The target was an SRPBCC domain-containing protein from a Betaproteobacteria bacterium. Its binding site spanned a helical stretch, several strands and the neighbouring loops, and the binder was a nanobody (VHH).

Target sequence: MILARVFDAPRELMWKLWTEREHIGKWWGPKGFTLPGCEMDFRPGGTYRFVMRGPDGLDNPFHGVYREIVRNERIVFTAILDELPGHELLTTVTFADEGGKTKLTVRQTTPPGEAGRGQNQGWSETLARLADLAAEETKHGRRK

Starting nanobody: EVQLVESGGGLVQAGGSLRLSCVASGINLFINALAWYRQPPGNERDWVATILMAKTRYADSVKGRFTVSRDNAKNTLYLQMNSLEPEDTATYYCWDFLNKIWGQGTLVTVSS

The two are predicted to dock like this:
């Protein structure tokens, strides 16, 4: 799966929203999801563990490794759902400057079957939440 | 504009099978948490099964007998009920956790 979106925010802000623990929990996941668990060692070879809580109130833990980090340009990381330990996803996120805006591209391994059918819609909703947060942070920054 | 409409209920003998349908509109069946609940006569609604993404969960009382599934092309959630017992008699409801919407219900009666 590949999904791209242009955000009306500079790359540096978008990078901050993707890489700082205090921000990730505000936007990560499709509509109705929350992130009650968020531990990350954000460095090449560092590990992370997230817990996504669905609208049904049930927790979905997953973990992975940051394989590549190029500041303000690219993050490559793995994901393994704790309930499916033999099934690894690879995600590449790129941040491209477009005249003071950011073109953000998500490339992710597509799971087989029904899990793969919702992947694009799930990321589309997630990026919409990120856009809302970016707009709010831009307003806050302009006030300062 | 979110609506859930159940169907497929009826009278069945113990040991029999039924398949319930819940037709949804205005929601994405894969990324919304949907559930089946049932309300036995004179009792509260009890959770039966949930489906979210590729994950299904069942109440202990129905494990191995009931299967929840969906058809995204028809925007329909199903409950396949096998090996029915008189205690499975209830009105069955479809529930959307995100929008907090119930369907109208479909009555299942299991006779001895």
């Amino acid at each position: 799966m590949i999904l791209a979106r242009v955000f009306d925010a500079p790359r540096e802000l978008m990078w901050k929203l993707w890489t700082e623990r205090e921000h990730i929990g505000k936007w990560w996941g499709p509509k109705g999801f929350t992130l009650p668990g968020c531990e990350m060692d954000f460095r090449p070879g560092g590990t992370y563990r997230f817990v996504m809580r669905g609208p049904d109130g049930l927790d979905n833990p997953f973990h992975g490794v940051y394989r590549e980090i190029v500041r303000n340009e690219r993050i490559v990381f793995t994901a393994i759902l704790d309930e499916l330990p033999g099934h690894e996803l690879l995600t590449t996120v790129t941040f491209a400057d477009e005249g003071g805006k950011t073109k953000l591209t998500v490339r992710q391994t597509t799971p087989p079957g029904e899990a793969g059918r919702g992947q694009n819609q799930g990321w589309s909703e997630t990026l919409a939440r990120l856009a809302d947060l970016a707009a709010e942070e831009t307003k806050h920054g302009r006030r300062k | 504009e979110v609506q859930l409409v159940e169907s497929g209920g009826g009278l069945v003998q113990a040991g029999g099978s039924l398949r319930l349908s819940c037709v949804a509109s205005g929601i994405n069946l894969f990324i919304n948490a949907l559930a089946w609940y049932r309300q036995p006569p004179g009792n509260e609604r009890d959770w039966v099964a949930t489906i979210l993404m590729a994950k299904t969960r069942y109440a202990d009382s129905v494990k191995g007998r009931f299967t929840v599934s969906r058809d995204n092309a028809k925007n329909t959630l199903y409950l396949q009920m096998n090996s029915l017992e008189p205690e499975d008699t209830a009105t069955y409801y479809c529930w959307d956790f995100l929008n907090k919407i119930w369907g109208q219900g479909t009555l299942v009666t299991v006779s001895s």

Residues are numbered sequentially along each chain, not by an antibody scheme. All structures and changes in binding were predicted by computer, and none was measured in the lab. Each design was compared with the baseline, the best design up to that point.

F30M, in the nanobody's CDR1, ranked lower than the starting design. The phenylalanine had rested against the target's helical E114, A115 and G118, whereas the methionine variant could not be placed reliably. A flat ring may suit this patch better than a flexible chain.

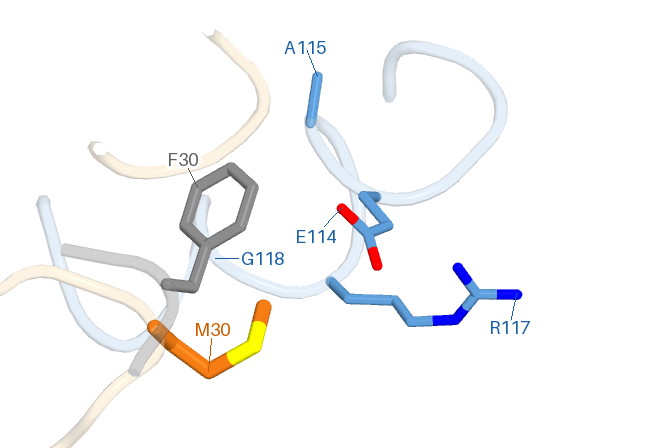
F30M beside target E114, A115, R117 and G118, with the old side chain gray, the new one orange and target residues blue. Throughout, dashed lines are the polar contacts of just the one model drawn; the text follows the consensus of the predictions, so the two can differ.

With L98Q in CDR3, predicted affinity rose, and this became the baseline. Leucine had leaned on target K31. Glutamine hydrogen-bonded to that residue's backbone and touched target P55, which probably outweighed losses elsewhere, including the hydrogen bond from binder K55 to target N60.

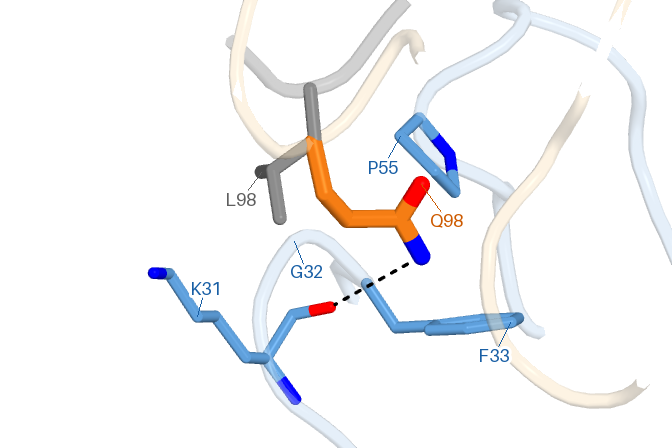
L98Q with target K31, G32, F33 and P55.

Q98W came out far behind in the prediction. Where glutamine had engaged target K31 and P55, tryptophan left no dependable binding arrangement. Its indole may have been too bulky for the space by these loops.

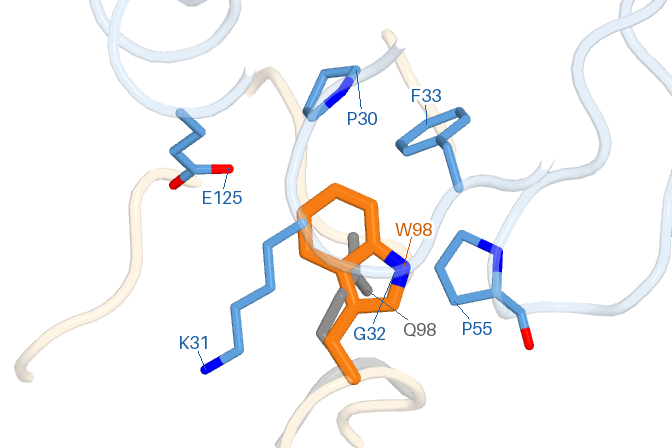
Q98W, laid onto the earlier design's pose, near target K31, G32, P55 and E125.

Predicted affinity fell sharply with Q98R. Glutamine's bond to the target K31 backbone gave way to an uncertain complex, so a poor fit for the longer, charged arginine could only be inferred.

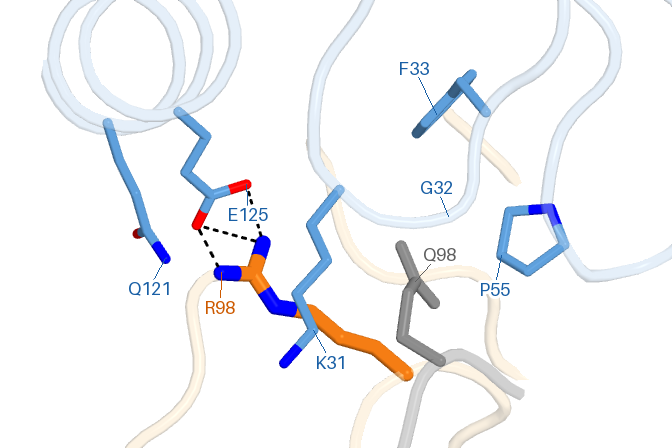
Q98R near target K31, P55, Q121 and E125.

A54Y, in CDR2, ranked higher and joined L98Q in the baseline. Alanine had hardly reached target L84, while tyrosine lay against it. Covering this hydrophobic side chain was the likely benefit.

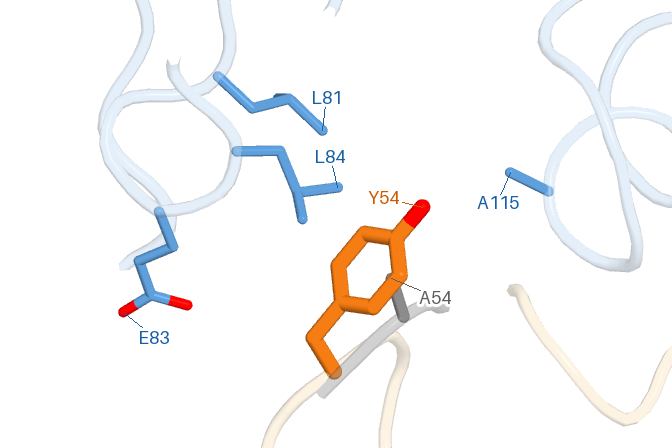
A54Y with target L81, E83, L84 and A115.

Q98R, tried on the baseline that now carried Y54, ranked far lower. This time arginine could be placed, touching target K31 and forming a salt bridge with E125, but glutamine's backbone hydrogen bond and P55 contact were gone. The new charge pair apparently could not compensate for a poorer fit at the loops.

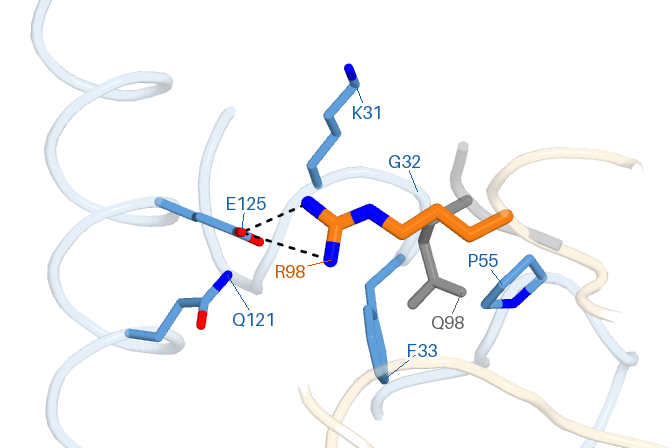
Q98R among target K31, G32, P55 and E125.

The CDR1 mutation A33K lowered predicted affinity steeply. Alanine had sat against target P55 and D56, and with lysine the nanobody had no trustworthy placement. Although D56 offered an opposite charge, there was probably too little room for a long side chain.

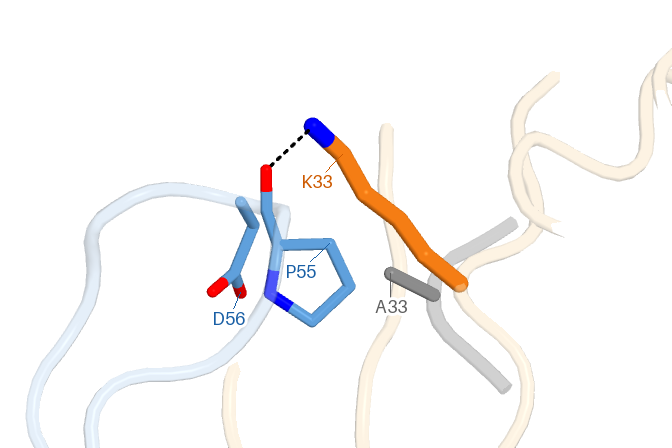
A33K next to target P55 and D56.

M53F, in CDR2, came out about level in the prediction and was not kept. Phenylalanine preserved methionine's contact with target F33 and added N60. Elsewhere, the binder gained contacts on the target helix while its L52 lost target G54, with no evident net benefit.

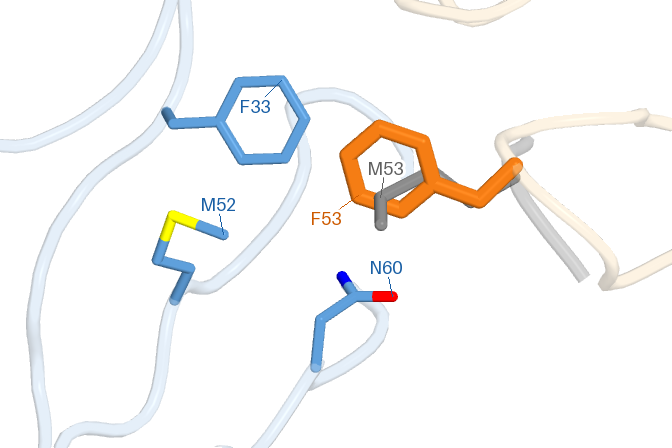
M53F with target F33, M52 and N60.

Y54I left predicted affinity essentially unchanged, so tyrosine stayed. Isoleucine met target L84 as tyrosine had, suggesting that hydrophobic contact mattered more on this baseline than an aromatic ring or a hydroxyl.

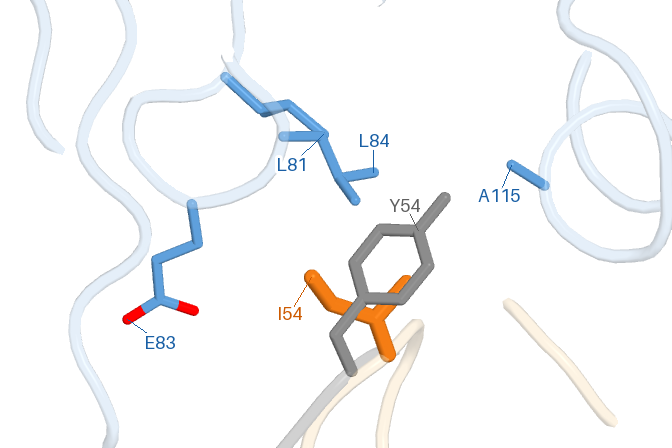
Y54I beside target L81, E83, L84 and A115.

The Y54D design ranked lower. Aspartate gave up the contact with target L84 and found no consistent partner. Short and charged, it is poorly suited to covering a leucine, and nearby target E83 may also have repelled it.

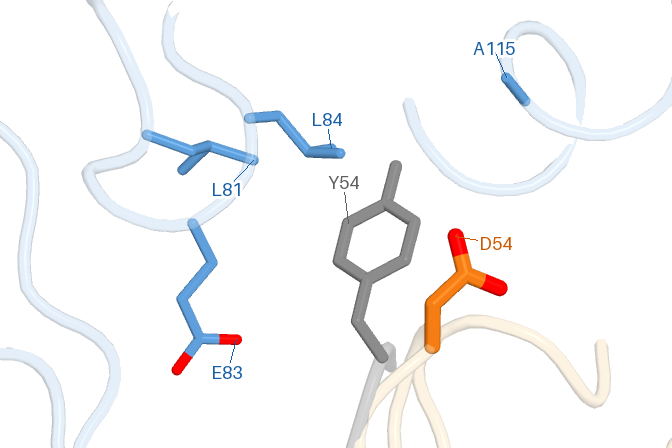
Y54D beside target L81, E83, L84 and A115.

F30W, F97L and Q98L, made together, came out ahead in the prediction, and all three entered the baseline. Binder F30 had by then touched only target A115, whereas W30 spread across E114, A115 and G118. In CDR3, L97 kept target P55 and added D56, while L98 traded glutamine's hydrogen bond and P55 contact for packing against target K31 and G32. No single mutation could be credited, but the bond to the K31 backbone was evidently dispensable in this combination.

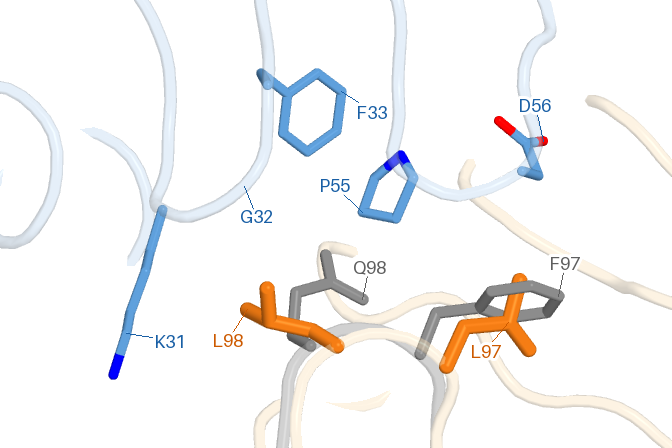
Q98L and F97L with target K31, G32, F33, P55 and D56.

After I31V in CDR1, predicted affinity fell a long way. Isoleucine had touched target P30 along with Q121 and G122 in the helix; valine retained only P30. Removing a single carbon seemed enough to put the helix beyond this residue's reach.

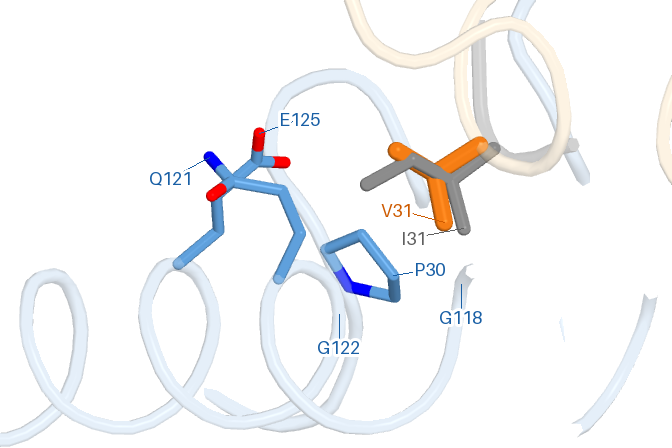
I31V near target P30, G118, Q121 and G122.

M53W ranked higher and was carried forward. In place of methionine's contact with target F33, tryptophan lay against M52, N60 and L81 in the target's strands and A115 in its helix, and hydrogen-bonded to the A115 backbone. Binder Y54 also gained a hydrogen bond to target E83, while binder W30 shifted from A115 and G118 toward R117. The indole's greater reach and its NH donor could explain why it helped where phenylalanine, on an earlier baseline, had not.

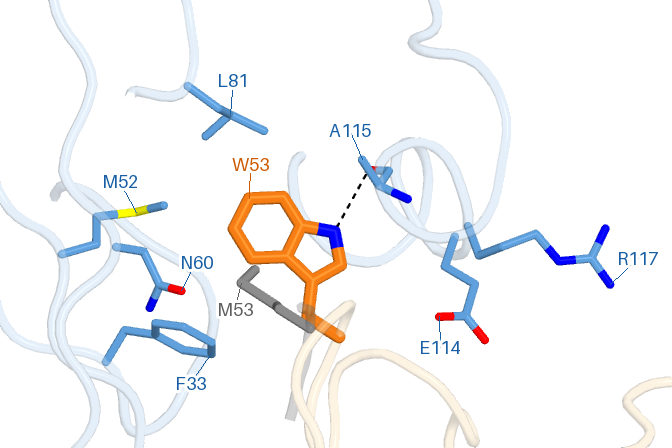
M53W among target F33, M52, N60, L81 and A115.

Y54D, repeated with W53 in place, came out far behind in the prediction. Tyrosine had been hydrogen-bonding to target E83 and touching E83, L84 and E114, and the aspartate variant yielded no credible complex. A negative charge close to these glutamates was probably unfavorable, as was uncovering L84.

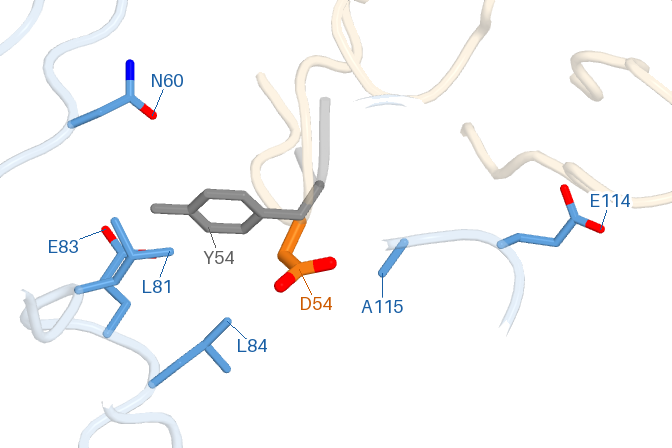
Y54D with target L81, E83, L84 and E114.

Y54R put a positive charge at the same position, and predicted affinity fell heavily. Arginine only grazed target E83 and L84, and binder W53 lost its contact with target L81. Complementing the nearby acids thus appeared to be no substitute for hydrophobic packing.

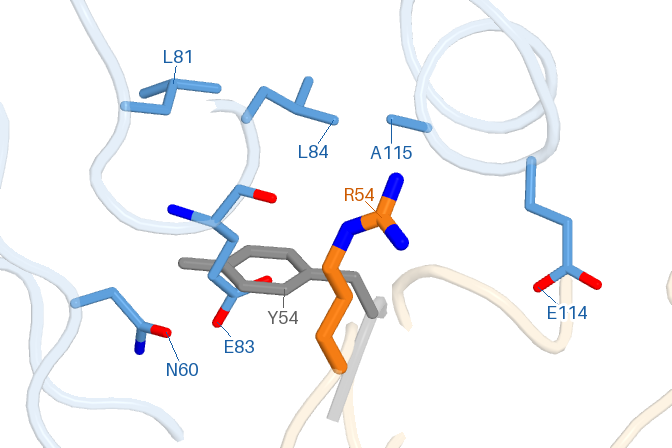
Y54R with target L81, E83, L84 and E114.

The design combining T50Y and R57G in CDR2 with L98F in CDR3 ranked far lower. In the baseline, T50 had just brushed target D56, R57 had bonded to the D56 backbone and lain against target L58, and L98 had touched target K31 and G32. The variant's placement was too uncertain to interpret. Losing the arginine or crowding by either new ring could have been responsible.

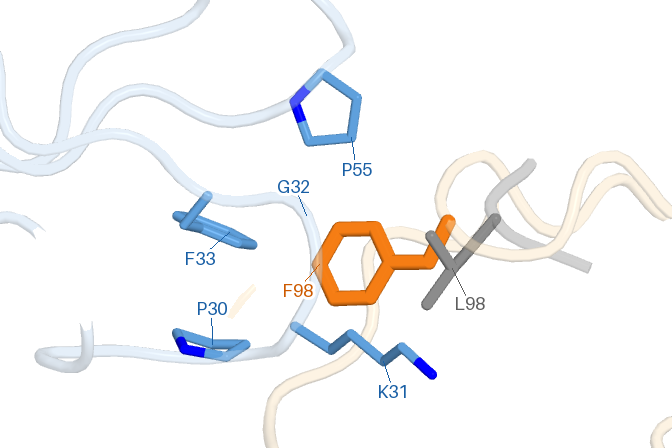
L98F near target P30, K31, G32, F33 and P55.

The best design overall was the baseline established by M53W. It differed from the start by F30W, M53W, A54Y and F97L, with position 98 back at leucine. It ranked far higher than the starting nanobody, and its interface was predicted with confidence.

Best design: EVQLVESGGGLVQAGGSLRLSCVASGINLWINALAWYRQPPGNERDWVATILWYKTRYADSVKGRFTVSRDNAKNTLYLQMNSLEPEDTATYYCWDLLNKIWGQGTLVTVSS

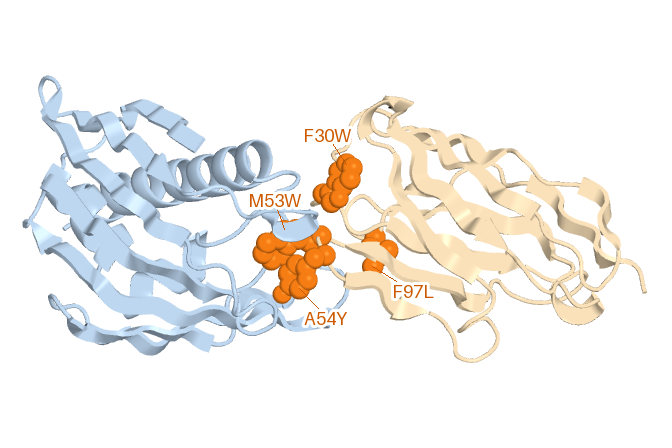
The whole final complex, with the target pale blue, the binder pale orange and side chains that differ from the start as orange spheres.

Against this target, the predictions favored a binder anchored through CDR2. Position 53 did best as tryptophan, bridging the target's strands and helix, and position 54 as a sizeable uncharged residue against target L84, either tyrosine or, on an earlier baseline, isoleucine. Around them, binder L52 touched target F33, K55 and framework R70 formed salt bridges with target E83 and E114 respectively, and R57 bonded to the target D56 backbone, although none of these was tested alone.

In CDR1, the predictions favored an aromatic residue at 30 and isoleucine at 31 against the helix, with a small alanine at 33 beside target P55. In CDR3, position 98 suited a medium-sized glutamine or leucine. They argued against methionine at 30, the shorter valine at 31, lysine at 33, a charge of either sign at 54, and tryptophan or arginine at 98.